# Editing a minibinder against a DNA repair methyltransferase

The target is methylated-DNA--protein-cysteine methyltransferase from Sutterellaceae.

Target sequence: MSEMIFCQTFGTPCGELILQSVAGKLICCDWSDGWHRATIARRLERAFPHASCLEREDEVIAQTKRQLTEYFAGTRKTFDVPLRFIGTDFQHAVWQELLKLPYGTLTTYGEIARRIGRPGAVRAVGVAVGENPCSILVPCHRVVGANRALTGYGGGFEAKRKLLQIEGLEFDDVSESGAELKVCTSAQFPLAPGA

Starting minibinder sequence: MVKESDVEKLSKLLSEISEDEEQKERFKYYFSPMNPEENKEFLSVLYENAKNGEYFGDIYPKTEEEKKIFEEFMKFLKEVLGKK

Structure prediction before any mutation:
Amino acid sequence: MSEMIFCQTFGTPCGELILQSVAGKLICCDWSDGWHRATIARRLERAFPHASCLEREDEVIAQTKRQLTEYFAGTRKTFDVPLRFIGTDFQHAVWQELLKLPYGTLTTYGEIARRIGRPGAVRAVGVAVGENPCSILVPCHRVVGANRALTGYGGGFEAKRKLLQIEGLEFDDVSESGAELKVCTSAQFPLAPGA
Amino acid sequence: MVKESDVEKLSKLLSEISEDEEQKERFKYYFSPMNPEENKEFLSVLYENAKNGEYFGDIYPKTEEEKKIFEEFMKFLKEVLGKK
């Protein structure tokens, strides 16, 4: 059995993205050097064990590139790229809640856990948020923690900071218990409803 | 009730099949002690994910030894969660 996976890379001001589609739906929009890159890749390989990979742009990849270009130029706030989530029921629930987060707003991992009816599952939500297969389009960058907002490594931390700055959010450095944190201090941007 | 010692044993089993030191540190973080309710909810989600082929981040058992350790992990996780 052979499915056709179209694959291309796409450069952005925040780093390089890997774009993948199957049957006119985007299944991956992920950072080439992201923290969860290997996990996301293995999930897709398991779902499509015999797929043919073609380094070519199909219509949904072209649409994705155009809309990302508009987003980084500051002229697009919402995406309408068709997505297909490959993951567990729990992951689907988390990713569907992420899709509801408005441009330029923040929420917390605890609020997402509450919204999916699993208020005690905050850490599991954090794992699912990090394993988001379609960065930016599924706005995991809009989820922060009280004492872990924007702390991180290269592609994860810097990309997240830049995305939120594009969306009009401001940050200050905070030193807490010997750790350096970047915390969103913008009073001009209310949290998403239910945050 | 999910005890802190149960969480530690589960973390240790996954560390035995981790691919590198960074992955081991991630599993220690994932299994940091929490209150009993949070531990139960976290382990329930991990069980759900493991049934669907997700192995807590980016690890998949590849060798027969790793598969045996994963089976031990799943068996103990079921016991801790009270499943059959």
């Amino acid at each position: 059995m052979s499915e056709m996976i179209f694959c291309q890379t796409f450069g952005t001001p925040c780093g390089e993205l890997i774009l993948q589609s199957v049957a006119g739906k985007l299944i991956c929009c992920d950072w080439s050097d992201g923290w969860h890159r290997a996990t996301i890749a293995r999930r897709l390989e398991r779902a499509f064990p015999h797929a043919s990979c073609l380094e070519r742009e199909d219509e949904v990849i072209a649409q994705t590139k155009r809309q990302l270009t508009e987003y980084f130029a500051g002229t697009r706030k919402t995406f309408d790229v068709p997505l297909r989530f490959i993951g567990t029921d729990f992951q689907h629930a988390v990713w569907q809640e992420l899709l509801k987060l408005p441009y330029g707003t923040l929420t917390t991992y605890g609020e997402i856990a509450r919204r999916i009816g699993r208020p005690g599952a905050v850490r599991a939500v954090g794992v699912a948020v990090g394993e988001n297969p379609c960065s930016i389009l599924v706005p995991c960058h809009r989820v922060v923690g009280a004492n872990r907002a924007l702390t991180g490594y290269g592609g994860g931390f810097e990309a997240k900071r830049k995305l939120l700055q594009i969306e009009g959010l401001e940050f200050d450095d905070v030193s807490e218990s010997g750790a350096e944190l970047k915390v969103c201090t913008s009073a001009q941007f209310p949290l998403a409803p239910g945050a | 009730m999910v005890k802190e010692s149960d969480v530690e044993k589960l973390s240790k089993l996954l560390s035995e099949i981790s691919e590198d030191e960074e992955q081991k540190e991630r599993f220690k973080y994932y299994f940091s002690p929490m209150n009993p309710e949070e531990n139960k909810e976290f382990l329930s989600v991990l069980y759900e994910n493991a049934k669907n082929g997700e192995y807590f981040g980016d690890i998949y058992p590849k060798t027969e030894e790793e598969k045996k350790i994963f089976e031990e992990f799943m068996k103990f996780l079921k016991e801790v969660l009270g499943k059959k």

All structures and changes in binding described here are computed predictions, and none has been checked by experiment.

Round 1. Q23D/E41D is predicted to impair binding, so the starting sequence remains the working design. Binder Glu41, on helix 3, forms a salt bridge with target Arg118 and lies against Gly120 and Ala121, while binder Gln23 only grazes target Arg42. The variant cannot be placed reliably. Aspartate keeps the charge at 41 but may be too short, though either edit could be responsible.

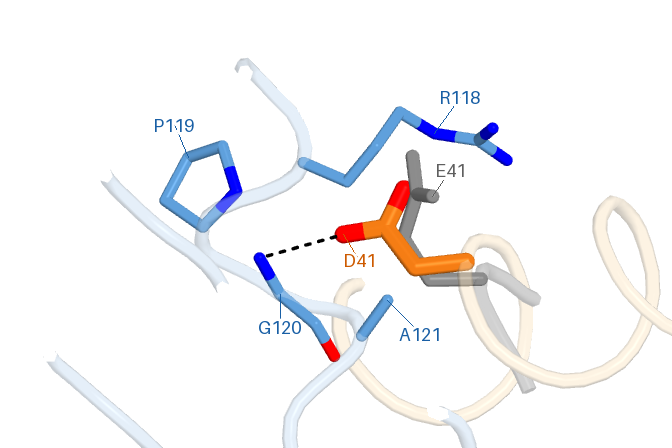
E41D, with the old side chain in gray, the new one in orange, and target Arg118, Pro119, Gly120 and Ala121 in blue. Dashes in these pictures mark polar contacts in a single prediction; a bond that most other predictions lack is treated as absent in the text.

Round 2. R26F/G53D/I59Y is computed to be strongly unfavorable and is dropped. Binder Arg26, on helix 2, rests against target Trp35. Of the binder's loop residues, Gly53 skims target Arg46 and Ile59 has no lasting partner. No dependable complex emerges, but phenylalanine may forfeit a cation–π attraction to the indole, and replacing glycine may strain the loop.

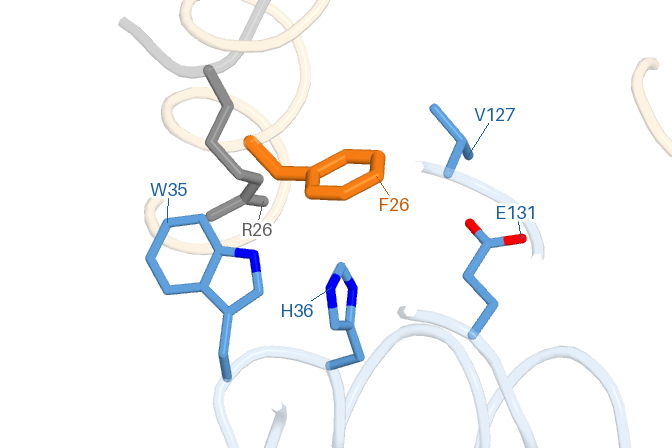
R26F beside target Trp35, His36, Val127 and Glu131.

Round 3. E4D/E38I is predicted to improve binding, and both edits enter the working design. Binder position 4, on helix 1, makes no steady contact in either form. Binder loop residue Glu38 only brushes target Gly120, whereas Ile38 lies against target Arg123, plausibly covering the arginine's aliphatic stem. The binder also gains hydrogen bonds from Arg26 to the target's Trp35 backbone and from its own Met34 backbone to target Arg123, and its Pro36 settles against target Val122. E38I is the likelier cause, although it is not tested alone.

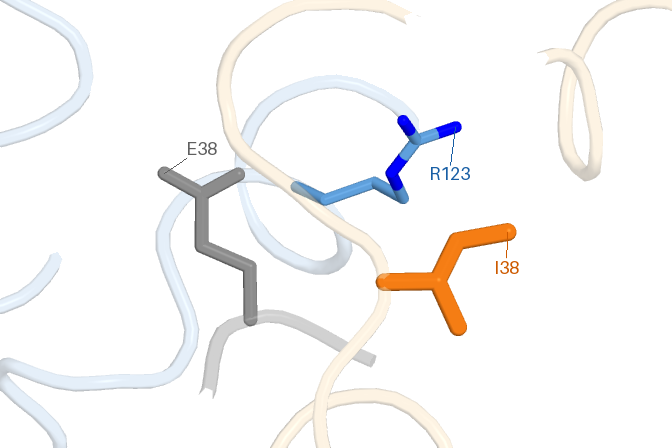
E38I beside target Arg123, with the old binder superimposed on the new pose.

Round 4. With M34Q/I38V/F42L, predicted binding is sharply reduced, and the edits are discarded. Binder Met34 and Ile38 in the loop and Phe42 on helix 3 all press against target Arg123, with Phe42 also reaching target Ala124. The variant's placement is uncertain. Making one side chain polar and the others smaller probably loosens this nonpolar cradle around the arginine.

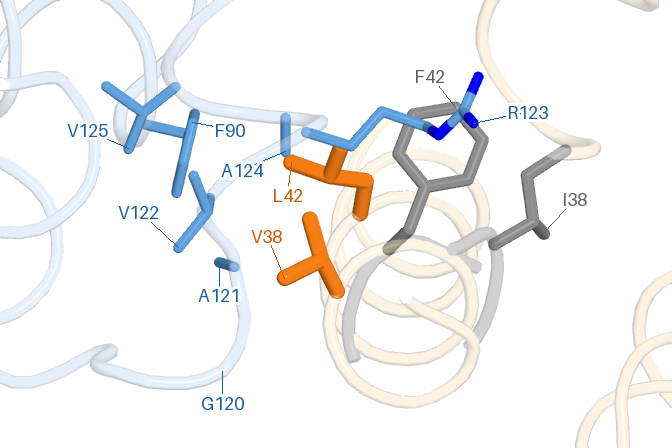
F42L and I38V, superimposed on the earlier pose, with target Phe90 and Gly120 through Val125.

Round 5. E22L/E41M is predicted to impair binding severely and is not kept. Binder Glu22, on helix 2, has only a glancing contact with target Ala38, whereas binder Glu41 pairs with target Arg118. Methionine has comparable reach but no charge, so a lost salt bridge is a reasonable guess, with no trustworthy structure to confirm it.

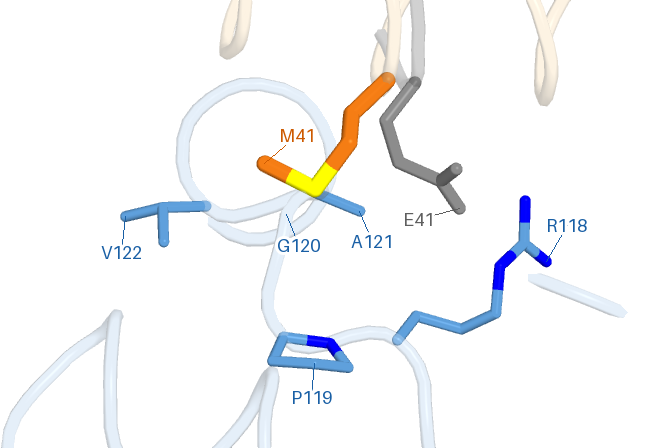
E41M, overlaid on the earlier pose, with target Arg118 through Val122.

Round 6. P36A/S44F is computed to be unfavorable, leaving the working design as it is. In the binder loop, Ala36 keeps proline's contacts with target Val122 and Arg123, including the main-chain hydrogen bond. On binder helix 3, Phe44 hardly reaches target Arg118, just like serine. Binder Arg26 gains contact with target Thr39, but the binder's Met34 backbone loses its bond to target Arg123. Proline's rigidity may help hold this loop in shape.

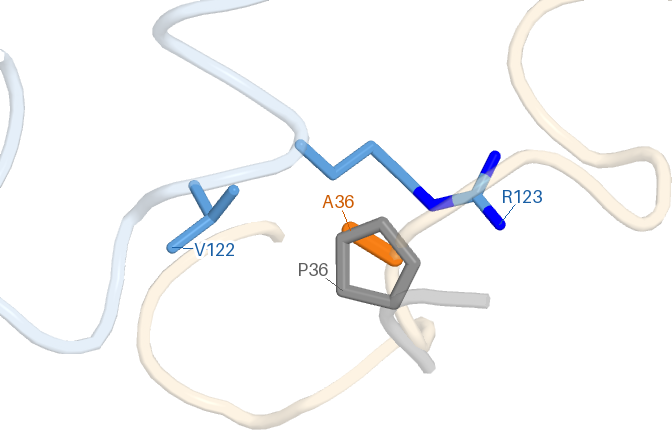
P36A next to target Val122 and Arg123.

Round 7. Predicted binding is reduced by S32Q/I38E, and neither edit is retained. The backbone of binder loop residue Ser32 hydrogen-bonds to target Arg123, which Gln32 merely grazes. Binder Glu38 likewise only skims the target, where isoleucine lies snugly against the arginine. The contacts that binder Arg26, Met34 and Pro36 gain in round 3 disappear again, which supports a role for Ile38, although S32Q may contribute.

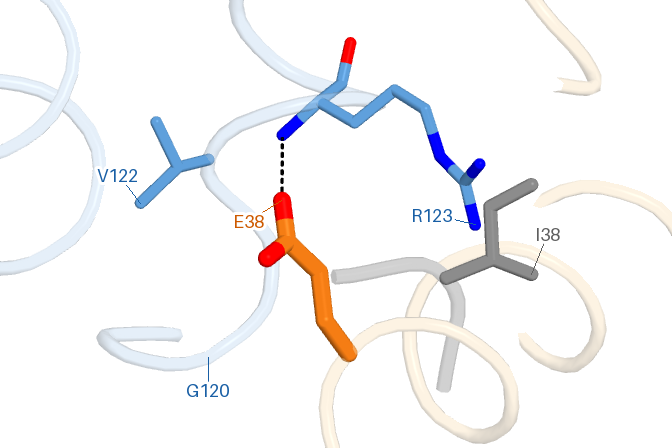
I38E with target Gly120, Val122 and Arg123, the old binder overlaid on the new pose.

Round 8. D20Q/E41T greatly reduces predicted binding and is set aside. Binder loop residue Asp20 forms a salt bridge with target Arg42, as binder Glu41 does with target Arg118. The variant has no well-defined binding mode. Both replacements are polar but neutral, suggesting that polarity alone is a poor substitute for charge opposite at least one of these arginines.

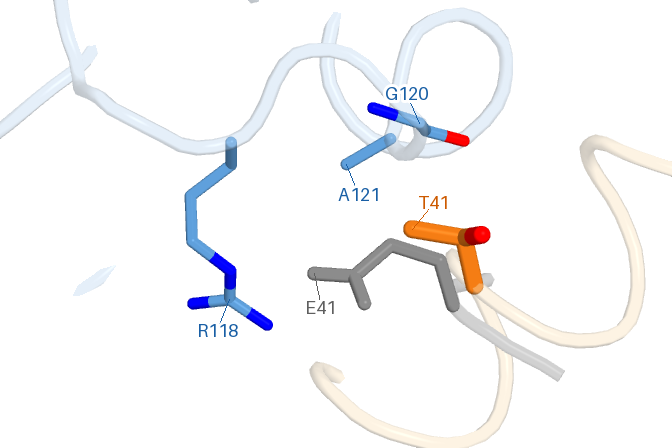
E41T, superimposed on the earlier pose, with target Arg118, Gly120 and Ala121.

Round 9. S18A/F27I/F70Y is computed to be favorable, and all three edits are carried forward. These binder positions, in a loop, helix 2 and helix 4 respectively, have no persistent target contact before or after. Binder Arg26 gains contact with target Thr39 but loses its hydrogen bond to the Trp35 backbone, and binder Asn49 loses its hydrogen bond to target Thr88. The contacts do not explain the gain, which might arise within the binder's own fold.

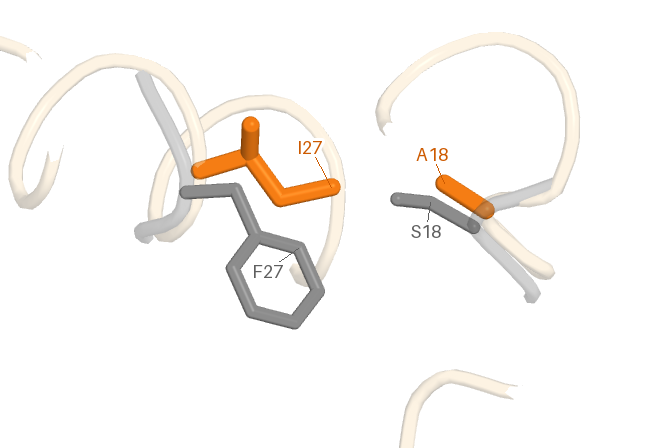
S18A and F27I, with no target residue near enough to be drawn.

Round 10. E19R/Y30N is predicted to impair binding greatly and is rejected. Binder loop residue Glu19 pairs with target Arg42. Binder Tyr30, on helix 2, lies against target Val127 and hydrogen-bonds to target Glu131, while its backbone bonds to target Arg123. The new contacts are uncertain, but the charge reversal could repel Arg42, and asparagine lacks the ring that covers Val127.

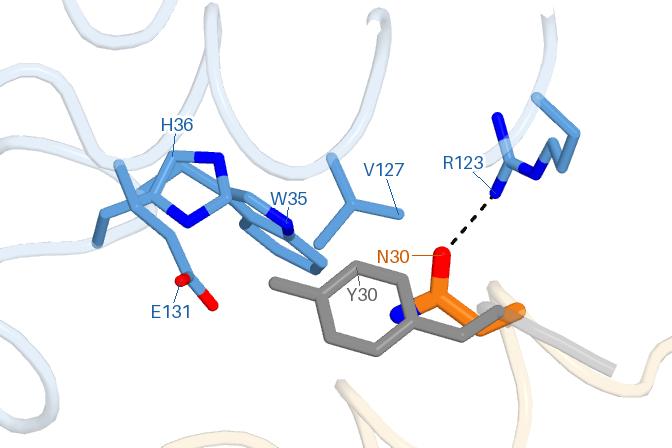
Y30N among target Trp35, His36, Arg123, Val127 and Glu131.

Round 11. For Y30K/S44Y, predicted binding is much reduced, so the working design stands. The binder again loses the Tyr30 ring from target Val127 and its hydroxyl from target Glu131, while binder Ser44, marginal to target Arg118, becomes bulky. No reliable complex results. Lysine could in principle pair with Glu131, so the ring may matter more, though both rounds that put an aromatic at 44 also fare worse.

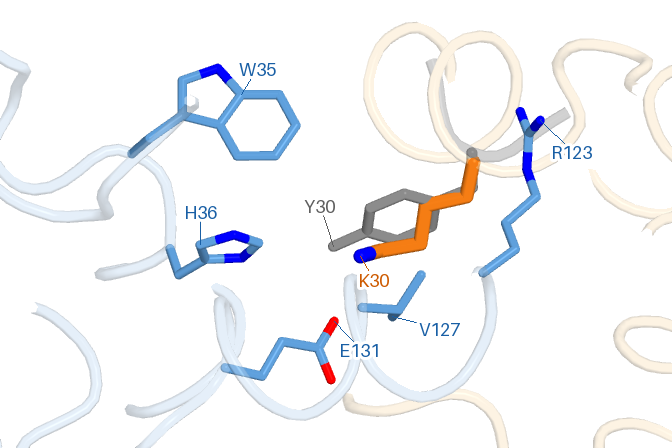
Y30K, overlaid on the earlier pose, with target Trp35, His36, Arg123, Val127 and Glu131.

Round 12. D20Y/V45G is computed to be highly unfavorable and goes no further. Binder Val45, on helix 3, sits against target Phe90 and Ala124, and binder Asp20 pairs with target Arg42. The variant cannot be positioned with confidence. Glycine would be expected to uncover that nonpolar patch and weaken the helix, while tyrosine cannot supply the salt bridge.

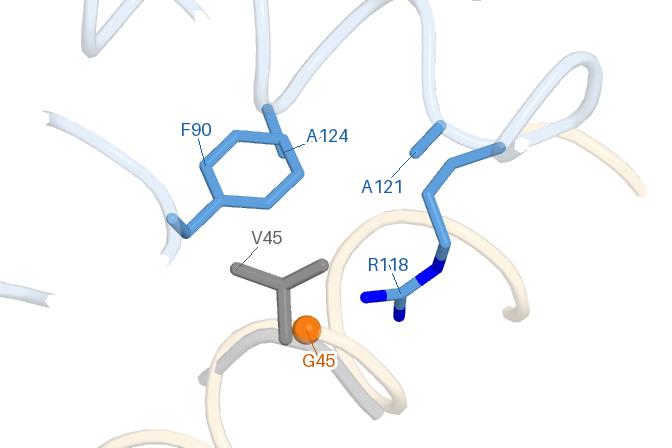
V45G, superimposed on the earlier pose, with target Phe90, Arg118, Ala121 and Ala124.

Round 13. With F56Y/D58E, predicted binding is improved, and the pair joins the working design. In this binder loop, Phe56 touches target Val127 and bonds through its backbone to target Arg43, whereas Tyr56 has no steady partner. Binder Asp58 contacts target Thr39 and forms a salt bridge with Arg42, while binder Glu58 instead bonds through its backbone to target Arg46. Elsewhere, binder Glu19 gains a salt bridge to Arg46. Binder Arg26 leaves target Thr39, regains the target's Trp35 backbone and no longer sits close to the like charge of Arg42. The benefit may come from this better arrangement of charges more than from either new side chain.

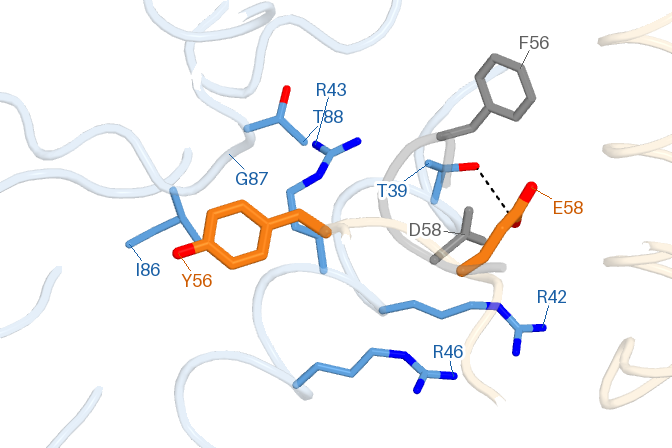
D58E and F56Y with target Thr39, Arg42, Arg43, Arg46 and Ile86 through Thr88.

Round 14. F42I/V45I is predicted to impair binding heavily and is dropped. On binder helix 3, Phe42 meets target Arg123 and Ala124, and Val45 meets target Phe90 and Ala124. Both positions stay hydrophobic, yet no convincing complex forms. Shape probably matters here, since isoleucine lacks the flat face of phenylalanine and needs more room than valine.

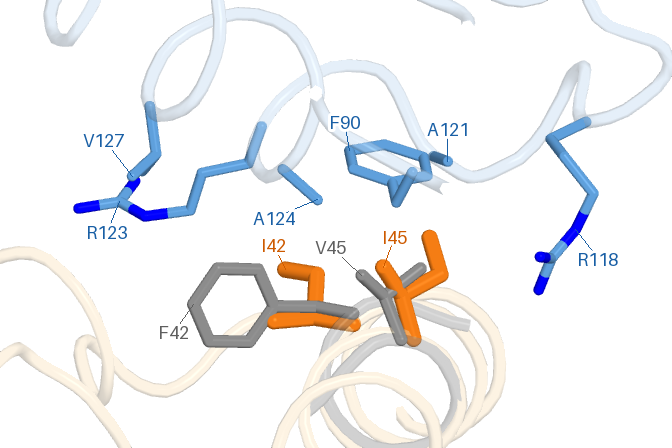
V45I and F42I with target Phe90, Arg118, Ala121, Arg123, Ala124 and Val127.

Round 15. Predicted binding falls steeply with E22R/E37L, which is not adopted. In the working design, binder Glu22 now rests against target Ala38 and forms a salt bridge with Arg42, while binder loop residue Glu37 only brushes target Arg123. The variant's geometry is unresolved, but placing a positive charge opposite Arg42 seems the likelier problem.

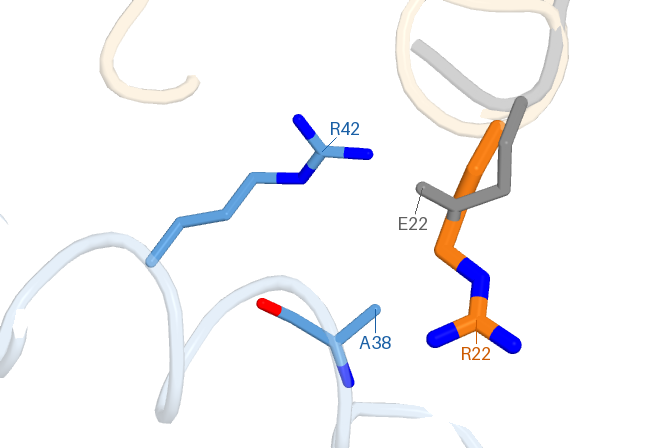
E22R, overlaid on the earlier pose, with target Ala38 and Arg42.

Round 16. E41W/G57Y is computed to be very unfavorable, and both edits are discarded. Tryptophan removes the charge that binder Glu41 offers target Arg118 and may crowd target Gly120 and Ala121. Binder Gly57 bonds through its backbone to target Arg46, in a loop conformation that tyrosine might not tolerate. Without a dependable model of the variant, both explanations remain inferences.

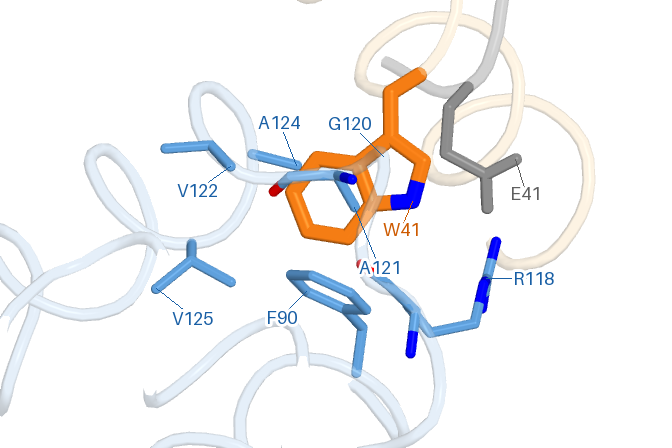
E41W, superimposed on the earlier pose, with target residues including Phe90, Arg118, Gly120 and Ala121.

Round 17. M34Q/E48Q/E58W strongly reduces predicted binding and is not kept. Binder Met34 lies along target Arg123 and bonds to it through the main chain. Binder Glu48, on helix 3, pairs with target Arg118, and the binder's Glu58 backbone bonds to target Arg46. No clear placement is found for the variant. Removing acids near a basic surface could be costly, as could M34Q, which also features in round 4.

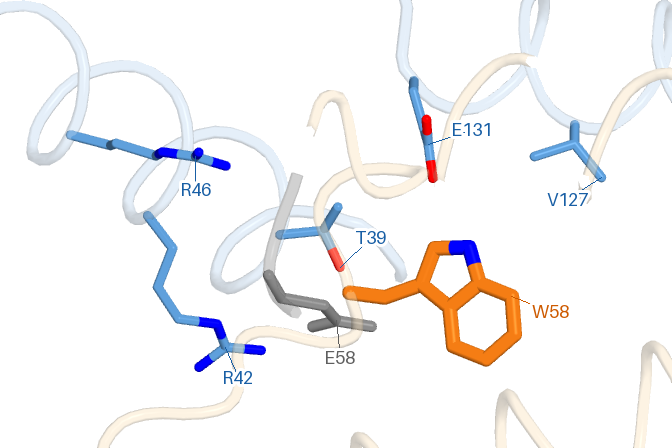
E58W with target Thr39, Arg42, Arg46, Val127 and Glu131.

Round 18. I38S/E58P is predicted to impair binding severely, so the working design is unchanged. Binder Ser38 hydrogen-bonds to the target's Gly120 backbone in place of isoleucine's contact with Arg123. Binder Pro58 loses the backbone bond to target Arg46 and only grazes Ala38 and Thr39. The binder shifts, with its Asn49, Asn52 and Glu54 gaining interactions with target Thr88, Arg46 and Arg43 respectively. These apparently cannot offset the lost salt bridges from binder Glu19 to target Arg46 and from binder Asp20 and Glu22 to target Arg42.

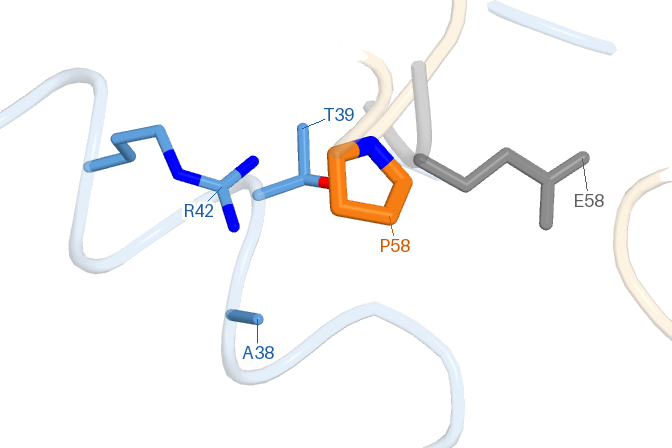
E58P with target Ala38, Thr39 and Arg42, the old binder superimposed on the new pose.

The best design overall is the one from round 13, carrying E4D/S18A/F27I/E38I/F56Y/D58E/F70Y. Its predicted binding is greatly improved over the start, and its interface is modelled with confidence.

Final sequence: MVKDSDVEKLSKLLSEIAEDEEQKERIKYYFSPMNPEINKEFLSVLYENAKNGEYYGEIYPKTEEEKKIYEEFMKFLKEVLGKK

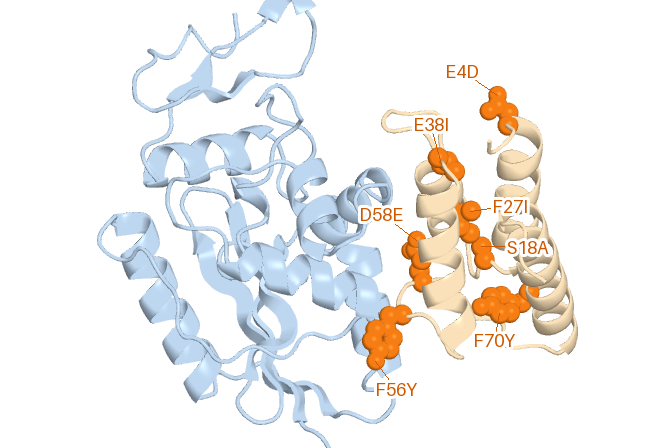
The final complex, with the target in pale blue, the binder in pale orange and the side chains that differ from the start as orange spheres.

The predictions favor a binder that meets this target's arginines in two ways. Target Arg123 is wrapped by the nonpolar side chains of binder Met34, Pro36, Ile38 and Phe42, and hydrogen-bonded by the binder backbone at 30, 32, 34 and 36. Target Arg118, Arg42 and Arg46 are met with acids: binder Glu41 and Glu48 face Arg118, and binder Glu19, Asp20 and Glu22 face Arg42. Arg46 takes Glu19 as well, together with the binder backbone at 57 and 58.

Around these sites, the models favor an aromatic ring at binder position 30 against target Val127, a compact valine at 45 against target Phe90 and Ala124, and binder Arg26 on target Trp35, clear of Arg42. They disfavor neutralizing or reversing the acids that pair with arginines, shortening Glu41, reshaping the hydrophobic side chains at the interface, and replacing the binder's loop residues Pro36, Gly53 or Gly57. Because every round combines edits, these preferences are firmest where several rounds agree, namely glutamate at binder position 41, isoleucine at 38 and tyrosine at 30.